Interviewer: What is the target, and where does the binder sit?

Designer: The target is gamma-crystallin B, a structural protein of the eye lens. The site is mostly loops, with a short helical stretch, and mixes hydrophobic and charged side chains. A 78-residue minibinder meets it with two helices. All structures and binding effects here come from computation, not measurement.

Interviewer: The target sequence is: MGKITFYEDRGFQGRCYECSSDCPNLQPYFSRCNSIRVDSGCWMLYERPNYQGHQYFLRRGDYPDYQQWLGFSDSIRSCRLIPQHSGTFRMRIYERDDFRGQMSEITDDCLSLQDRFHLNEIHSLNVLDGCWVLYEMPSYRGRQYLLRPGEYRRYLDWGAMNAKVGSLRRVMDFY

The starting binder, our first incumbent, is: MTYAERIQQLEDLMEYFYDPYEVNREPYKAARRDGKKAMARMYKNDAKKALRVYYELEAKLAVAERKAKKYGPNAFLR

Predicted structure:
């Protein structure tokens, strides 16, 4: 179980709501989200209900305004508690759809796919171990997508509108 | 956090939001070509939201820069 508290106003003020696990619809509990405290667990937050819209990865910490989680607005309407993983992390990335073309195996955080693999796109991927966050740009910037274990035969399967990828990192609890 | 660290944080955030064209330009163009008007509008609106956040950060940066001059860049936020 995790612990995340959503606050309507900046600086941890106003109406608040606490979650300990996945919530597919936060609309009944608050109308806006302008600050967040993550006390435990790693979380993926979604702009819209049912895990739709922009995604924001949050680790333990205080986020006193929505710019701190790189949000475009105060709209957060669903959340997932990301499962903890204590073993090895592994995924495979592919040049083309359906696991075709050049393959690379990744077992650690990748700050820049351009620097490490001379790539800026991924068209399919297979997450073998652990959960990962895929970032559109290097250095964990741009649009974010949660990758749970499984097969992703095209970029639409991880929720992206294009194949652009700049960085990838493991979802780890560092305590 | 010091004012110097806050300034760097704001500059990094501004860089993230400064180029909504790079983040949304190609998906917007693709959606338009494919006749997906609702999707194209969504990408355009995201670009507008990013620019709005950029200007909010610019204002915060100006405040942080003035305070860094007043109190010193290594002073903690007040």
């Amino acid at each position: 179980m995790g612990k995340i508290t959503f606050y309507e106003d900046r600086g941890f003020q106003g109406r608040c709501y606490e979650c300990s696990s996945d919530c597919p619809n936060l609309q009944p509990y608050f109308s806006r989200c302008n600050s967040i405290r993550v006390d435990s667990g790693c979380w993926m937050l979604y702009e819209r209900p049912n895990y739709q819209g922009h995604q924001y990865f949050l680790r333990r910490g205080d986020y006193p305004d929505y710019q701190q989680w790189l949000g475009f607005s105060d709209s957060i309407r669903s959340c997932r508690l990301i499962p903890q993983h204590s073993g090895t992390f592994r995924m495979r990335i592919y040049e083309r759809d359906d696991f075709r073309g050049q393959m690379s195996e990744i077992t650690d955080d990748c700050l820049s796919l351009q620097d490490r693999f001379h790539l800026n796109e991924i068209h399919s991927l297979n997450v073998l171990d652990g959960c990962w966050v895929l970032y559109e740009m290097p250095s964990y910037r741009g649009r974010q997508y949660l990758l749970r274990p499984g097969e992703y035969r095209r970029y639409l399967d991880w929720g992206a509108m294009n194949a652009k990828v700049g960085s990838l990192r493991r979802v780890m609890d560092f305590y | 956090m010091t004012y110097a660290e806050r300034i760097q944080q704001l500059e990094d955030l501004m860089e993230y939001f400064y180029d909504p064209y790079e983040v949304n330009r190609e998906p917007y163009k693709a959606a338009r070509r494919d006749g997906k008007k609702a999707m194209a509008r969504m990408y355009k609106n995201d670009a507008k939201k990013a620019l709005r956040v950029y200007y909010e950060l610019e204002a915060k940066l100006a405040v942080a820069e003035r305070k860094a001059k007043k109190y010193g860049p290594n002073a903690f936020l007040r």

Each trial edits the incumbent, the best design so far, and is compared with it. What does F17L do in the binder's first helix?

Designer: Predicted binding is reduced. The phenylalanine rests against target L70, G71 and F72, while the leucine variant cannot be placed reliably. Leucine is hydrophobic too, so this patch probably needs the ring's broad face.

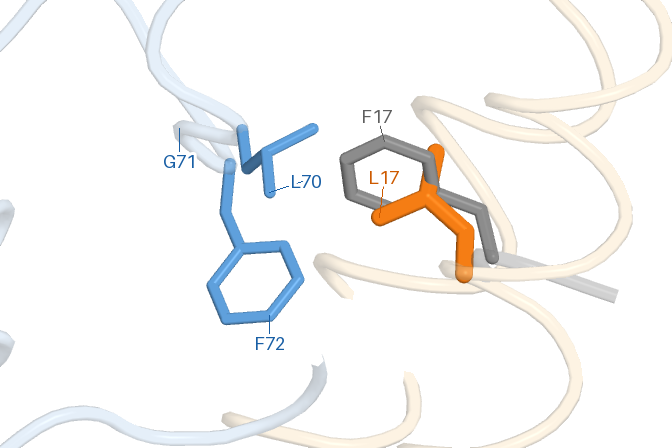
F17L beside target L70, G71 and F72, with the old side chain gray, the new one orange and target residues blue. Dashes in these pictures mark polar contacts in a single prediction; a bond that most other predictions lack is treated as absent in the text.

Interviewer: What about E15F/P27L, on the same helix?

Designer: The pair comes out behind in the prediction. Binder E15 only grazes target R141, as P27 does target N162, and the variant's pose is uncertain. Losing an acid near arginine may hurt, but this trial cannot separate the edits.

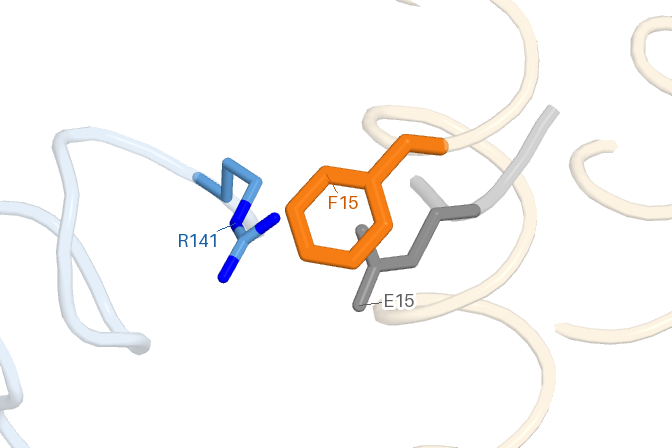
E15F beside target R141.

Interviewer: And V53L, in the second helix?

Designer: It is a poorer predicted binder. Valine fits against target Q67 and F72, and no dependable pose emerges with leucine. The longer side chain may crowd that spot.

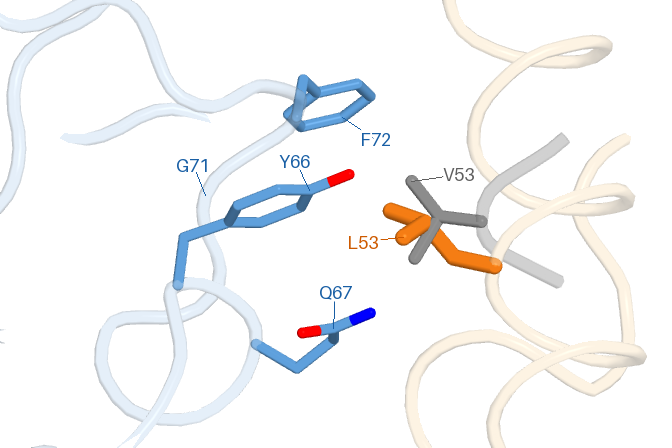
V53L among target Y66, Q67, G71 and F72.

Interviewer: How does Y43V fare on that helix?

Designer: Predicted binding is essentially unchanged, so the incumbent stays. Tyrosine lies against target R143 and M161, whereas valine makes no lasting contact. That packing appears dispensable.

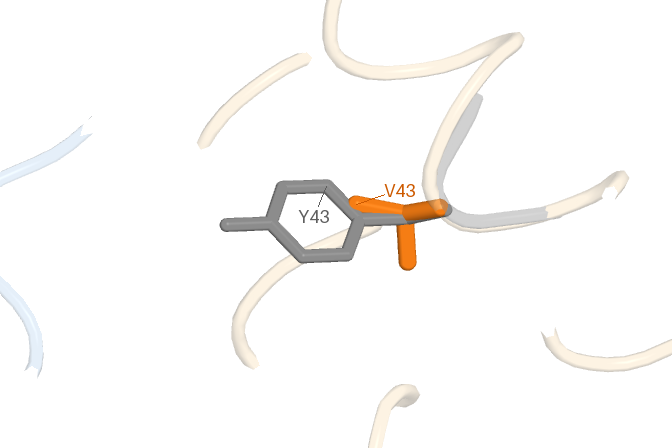
Y43V, with the old binder laid onto the new pose and no target residue near enough to draw.

Interviewer: What happens with E15Y?

Designer: This reduces predicted binding. Glutamate's light touch on target R141 gives way to an uncertain pose. Both variants with a ring here fall behind, suggesting that added bulk or lost charge is unwelcome.

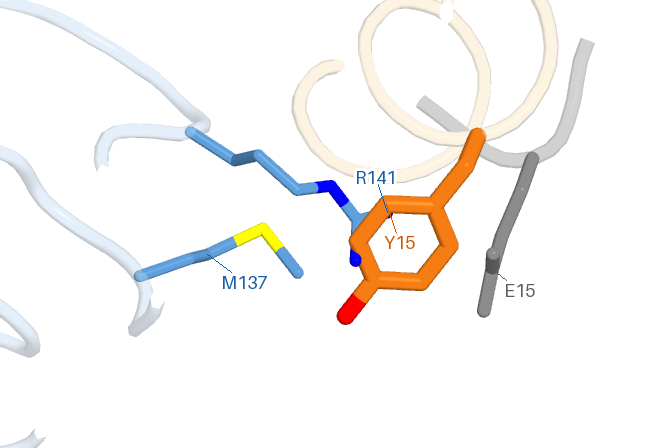
E15Y laid onto the earlier design's pose, near target M137 and R141.

Interviewer: And E15D/N24S, both in the first helix?

Designer: They come out about level in the prediction and are not kept. Binder D15 retains the negative charge and makes a backbone hydrogen bond with target R141, consistent with an acid suiting this position. Neither asparagine nor serine at binder position 24 steadily touches the target.

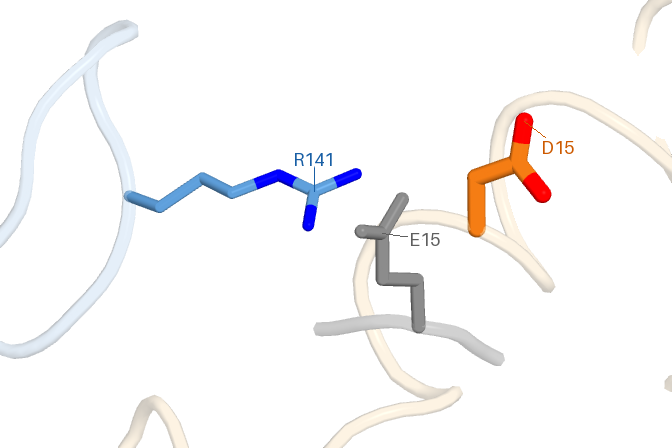
E15D beside target R141.

Interviewer: What does F17S do?

Designer: It makes a poorer predicted binder. Small, polar serine replaces the ring that covers target L70, G71 and F72, and the pose becomes doubtful. As with leucine, too little hydrophobic surface is a likely cause.

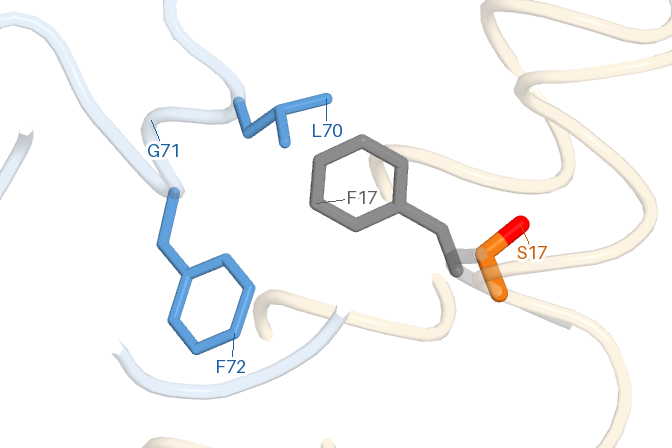
F17S laid onto the earlier design's pose, with target L70, G71 and F72.

Interviewer: And L13V, a helical turn away?

Designer: Predicted binding is reduced. Leucine only brushes target Q67, Q68 and L70, yet the valine variant has no reliable placement. Valine's shorter reach or lower helix propensity could be responsible.

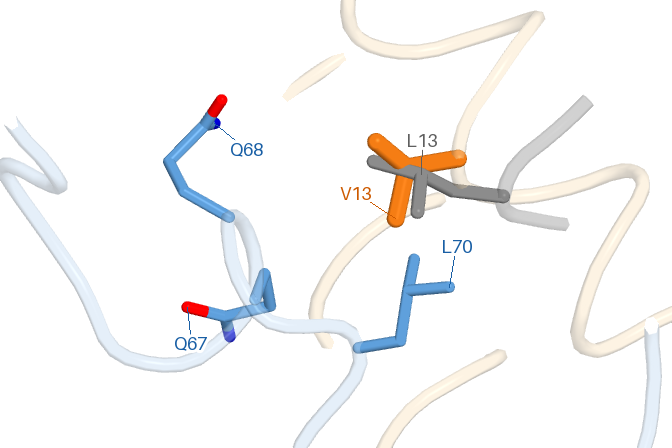
L13V near target Q67, Q68 and L70.

Interviewer: How about Y43Q?

Designer: Predicted binding is about the same, and the starting design remains the incumbent. Glutamine trades the packing against target R143 and M161 for a hydrogen bond to E136, while binder Y21 settles against target E136, M137 and G142. Position 43 seems to tolerate quite different chemistry.

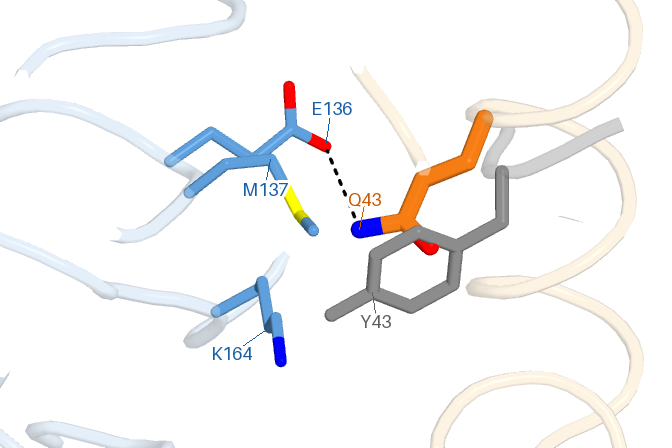
Y43Q with target E136, M137 and K164, the old binder laid onto the new pose.

Interviewer: What comes of A30E, farther along the first helix?

Designer: It comes out ahead in the prediction and joins the incumbent. Neither alanine nor glutamate holds a steady contact with the target here, so the contacts do not explain the gain.

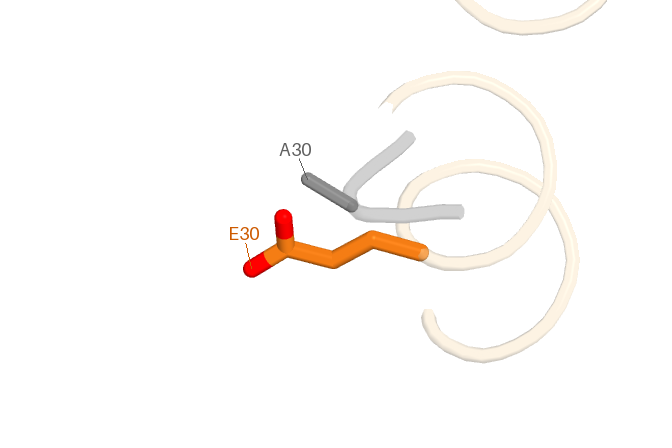
A30E, with the old binder laid onto the new pose and no target residue near enough to draw.

Interviewer: With E30 in place, what does L13N/F17Q do?

Designer: Predicted binding is greatly reduced. In the incumbent, L13 skims target Q67, Q68 and L70, and F17 presses against target L70 and F72. Two polar amides leave no trustworthy pose, probably because they cover that hydrophobic patch poorly.

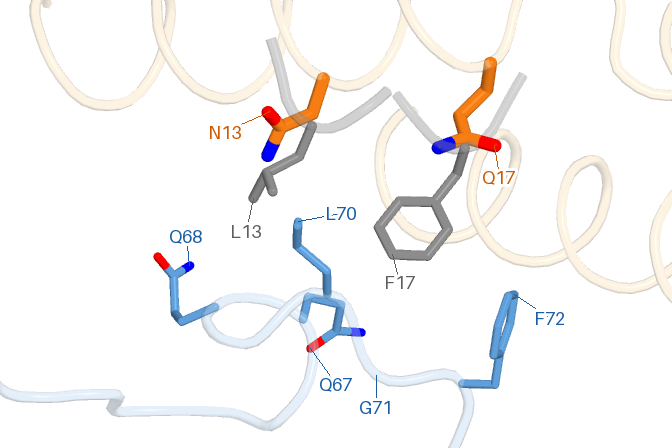
L13N/F17Q laid onto the earlier design's pose, with target Q67, Q68, L70, G71 and F72.

Interviewer: And F17Q alone?

Designer: It too is a far poorer predicted binder. Without the ring against target L70 and F72, the pose is again unresolved. This edit suffices for a large loss, leaving the effect of L13N unknown.

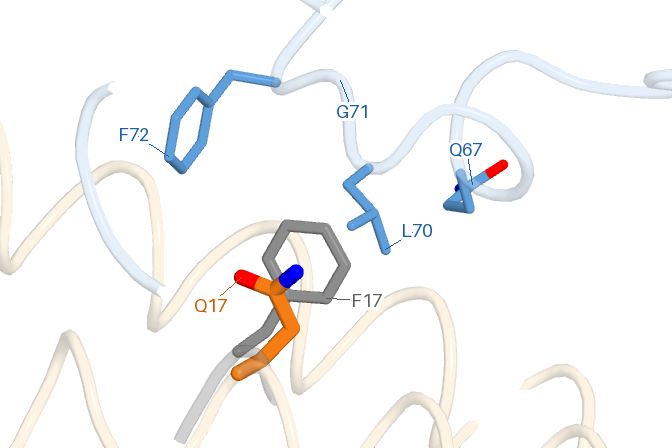
F17Q laid onto the earlier design's pose, with target Q67, L70, G71 and F72.

Interviewer: What about L13F?

Designer: It falls far behind in the prediction. Leucine sits lightly against target Q67, Q68 and L70, while the phenylalanine variant cannot be positioned with confidence. Since smaller valine also loses, size and shape seem to matter beyond hydrophobicity.

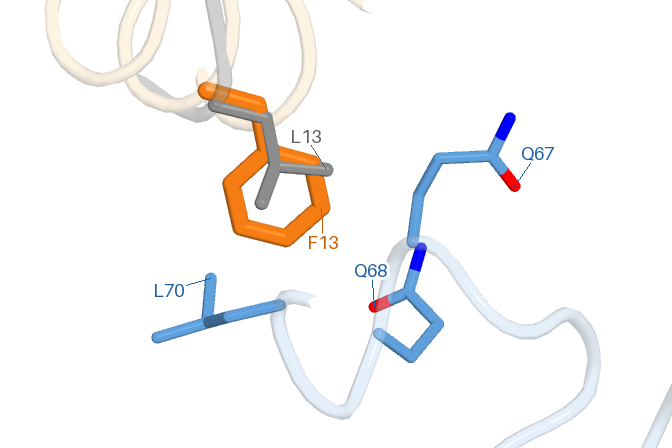
L13F laid onto the earlier design's pose, near target Q67, Q68 and L70.

Interviewer: How does V23Y/M39L fare, with one edit on each helix?

Designer: Predicted binding is improved, and both edits are carried forward. Binder Y23 keeps valine's contact with target M137 and also reaches E136. Binder L39 nestles against target M161, whereas methionine only grazes N162. Elsewhere, binder K49 gains a hydrogen bond to target H54. Fuller packing may explain the gain, but neither edit can be credited alone.

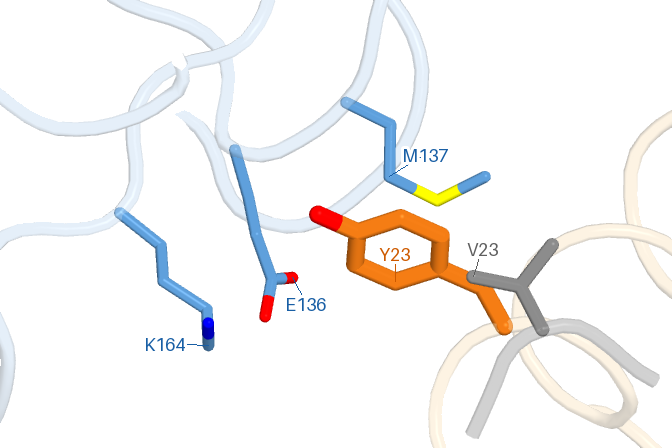
V23Y beside target E136, M137 and K164.

Interviewer: And P20V, within the first helix?

Designer: This is a far better predicted binder and becomes the incumbent. Both side chains touch target M137, so the contact changes lie elsewhere. Binder E15 gains a salt bridge to target R141, and binder Y16 and Y23 gain hydrogen bonds to the target's G142 backbone and E136, respectively.

Binder D46 no longer sits close to the like charge of target E136, though it also stops packing against R143, and binder K49 loses its bond to target H54. Proline lacks the amide hydrogen that a regular helix uses, so replacing it may let the helix seat its other side chains better.

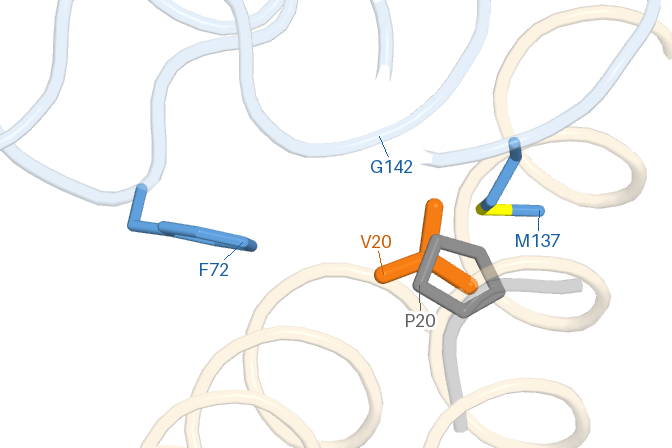
P20V with target F72, M137 and G142.

Interviewer: What does M42E do in the second helix?

Designer: It leaves predicted binding roughly unchanged and is not adopted. Methionine leans on target R143 and M161, while glutamate keeps the M161 contact and forms a salt bridge with R143. The cost of stripping water from the charges may offset their attraction.

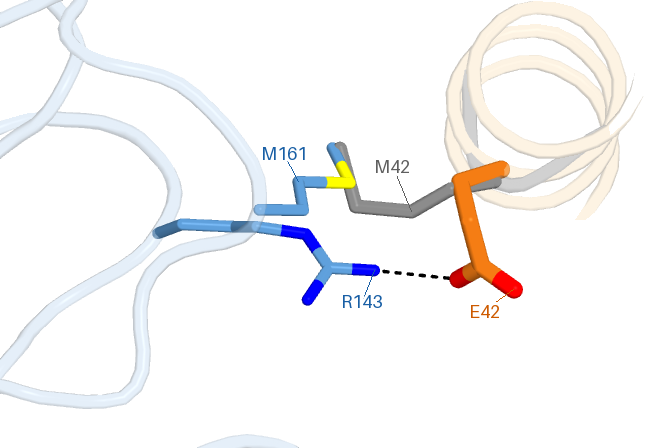
M42E beside target R143 and M161.

Interviewer: And Y23F/L39I?

Designer: The pair comes out behind in the prediction. Binder F23 still lies against target E136 and M137 but lacks the hydroxyl to hydrogen-bond with E136. Binder I39 keeps target M161 and loses N162.

Elsewhere, binder N24 and Y43 gain contacts with target R143, but binder E15 loses its salt bridge to target R141, and binder V20 and P27 part from target M137 and K164, respectively. The missing hydroxyl is a plausible contributor, though isoleucine's different branching could matter too.

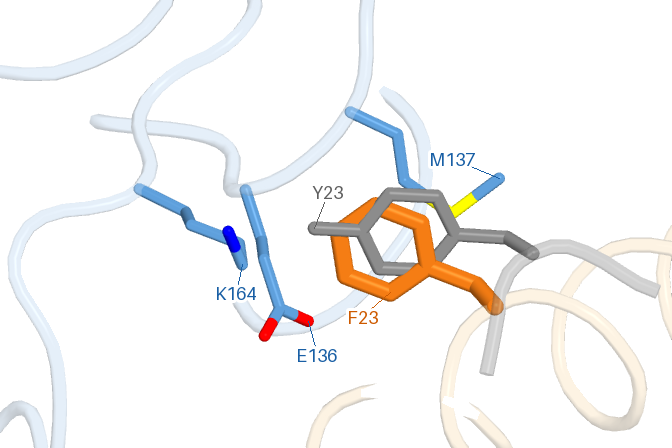
Y23F beside target E136, M137 and K164.

Interviewer: Which design is best overall?

Designer: The one carrying P20V/V23Y/A30E/M39L. It is a far better predicted binder than the start, with a confidently modelled interface. Its sequence is: MTYAERIQQLEDLMEYFYDVYEYNREPYKEARRDGKKALARMYKNDAKKALRVYYELEAKLAVAERKAKKYGPNAFLR

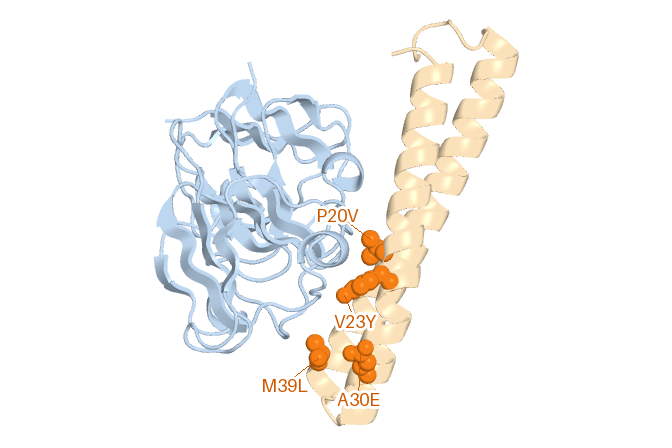
The final complex, with the target pale blue, the binder pale orange and side chains that differ from the start as orange spheres.

Interviewer: So what does this target want from a binder?

Designer: Around target Q67, L70 and F72, the predictions favor closely fitted hydrophobic side chains: the binder's aromatic F17, medium-sized L13 and compact V53. Near target E136, M137 and R141, they favor an acid at binder position 15 and valine over proline at 20. They also favor binder Y23, which both packs and hydrogen-bonds, together with L39 against target M161. Glutamate is preferred to alanine at binder position 30, and pairs with target K164 in the final model.

Binder Y16, D46 and E56 add hydrogen bonds to target G142, H54 and Q67, respectively, but no trial tests their importance. Binder positions 42 and 43 look tolerant. The predictions argue against smaller or polar residues at 17, rings at 13 or 15, shortening 13 and lengthening 53.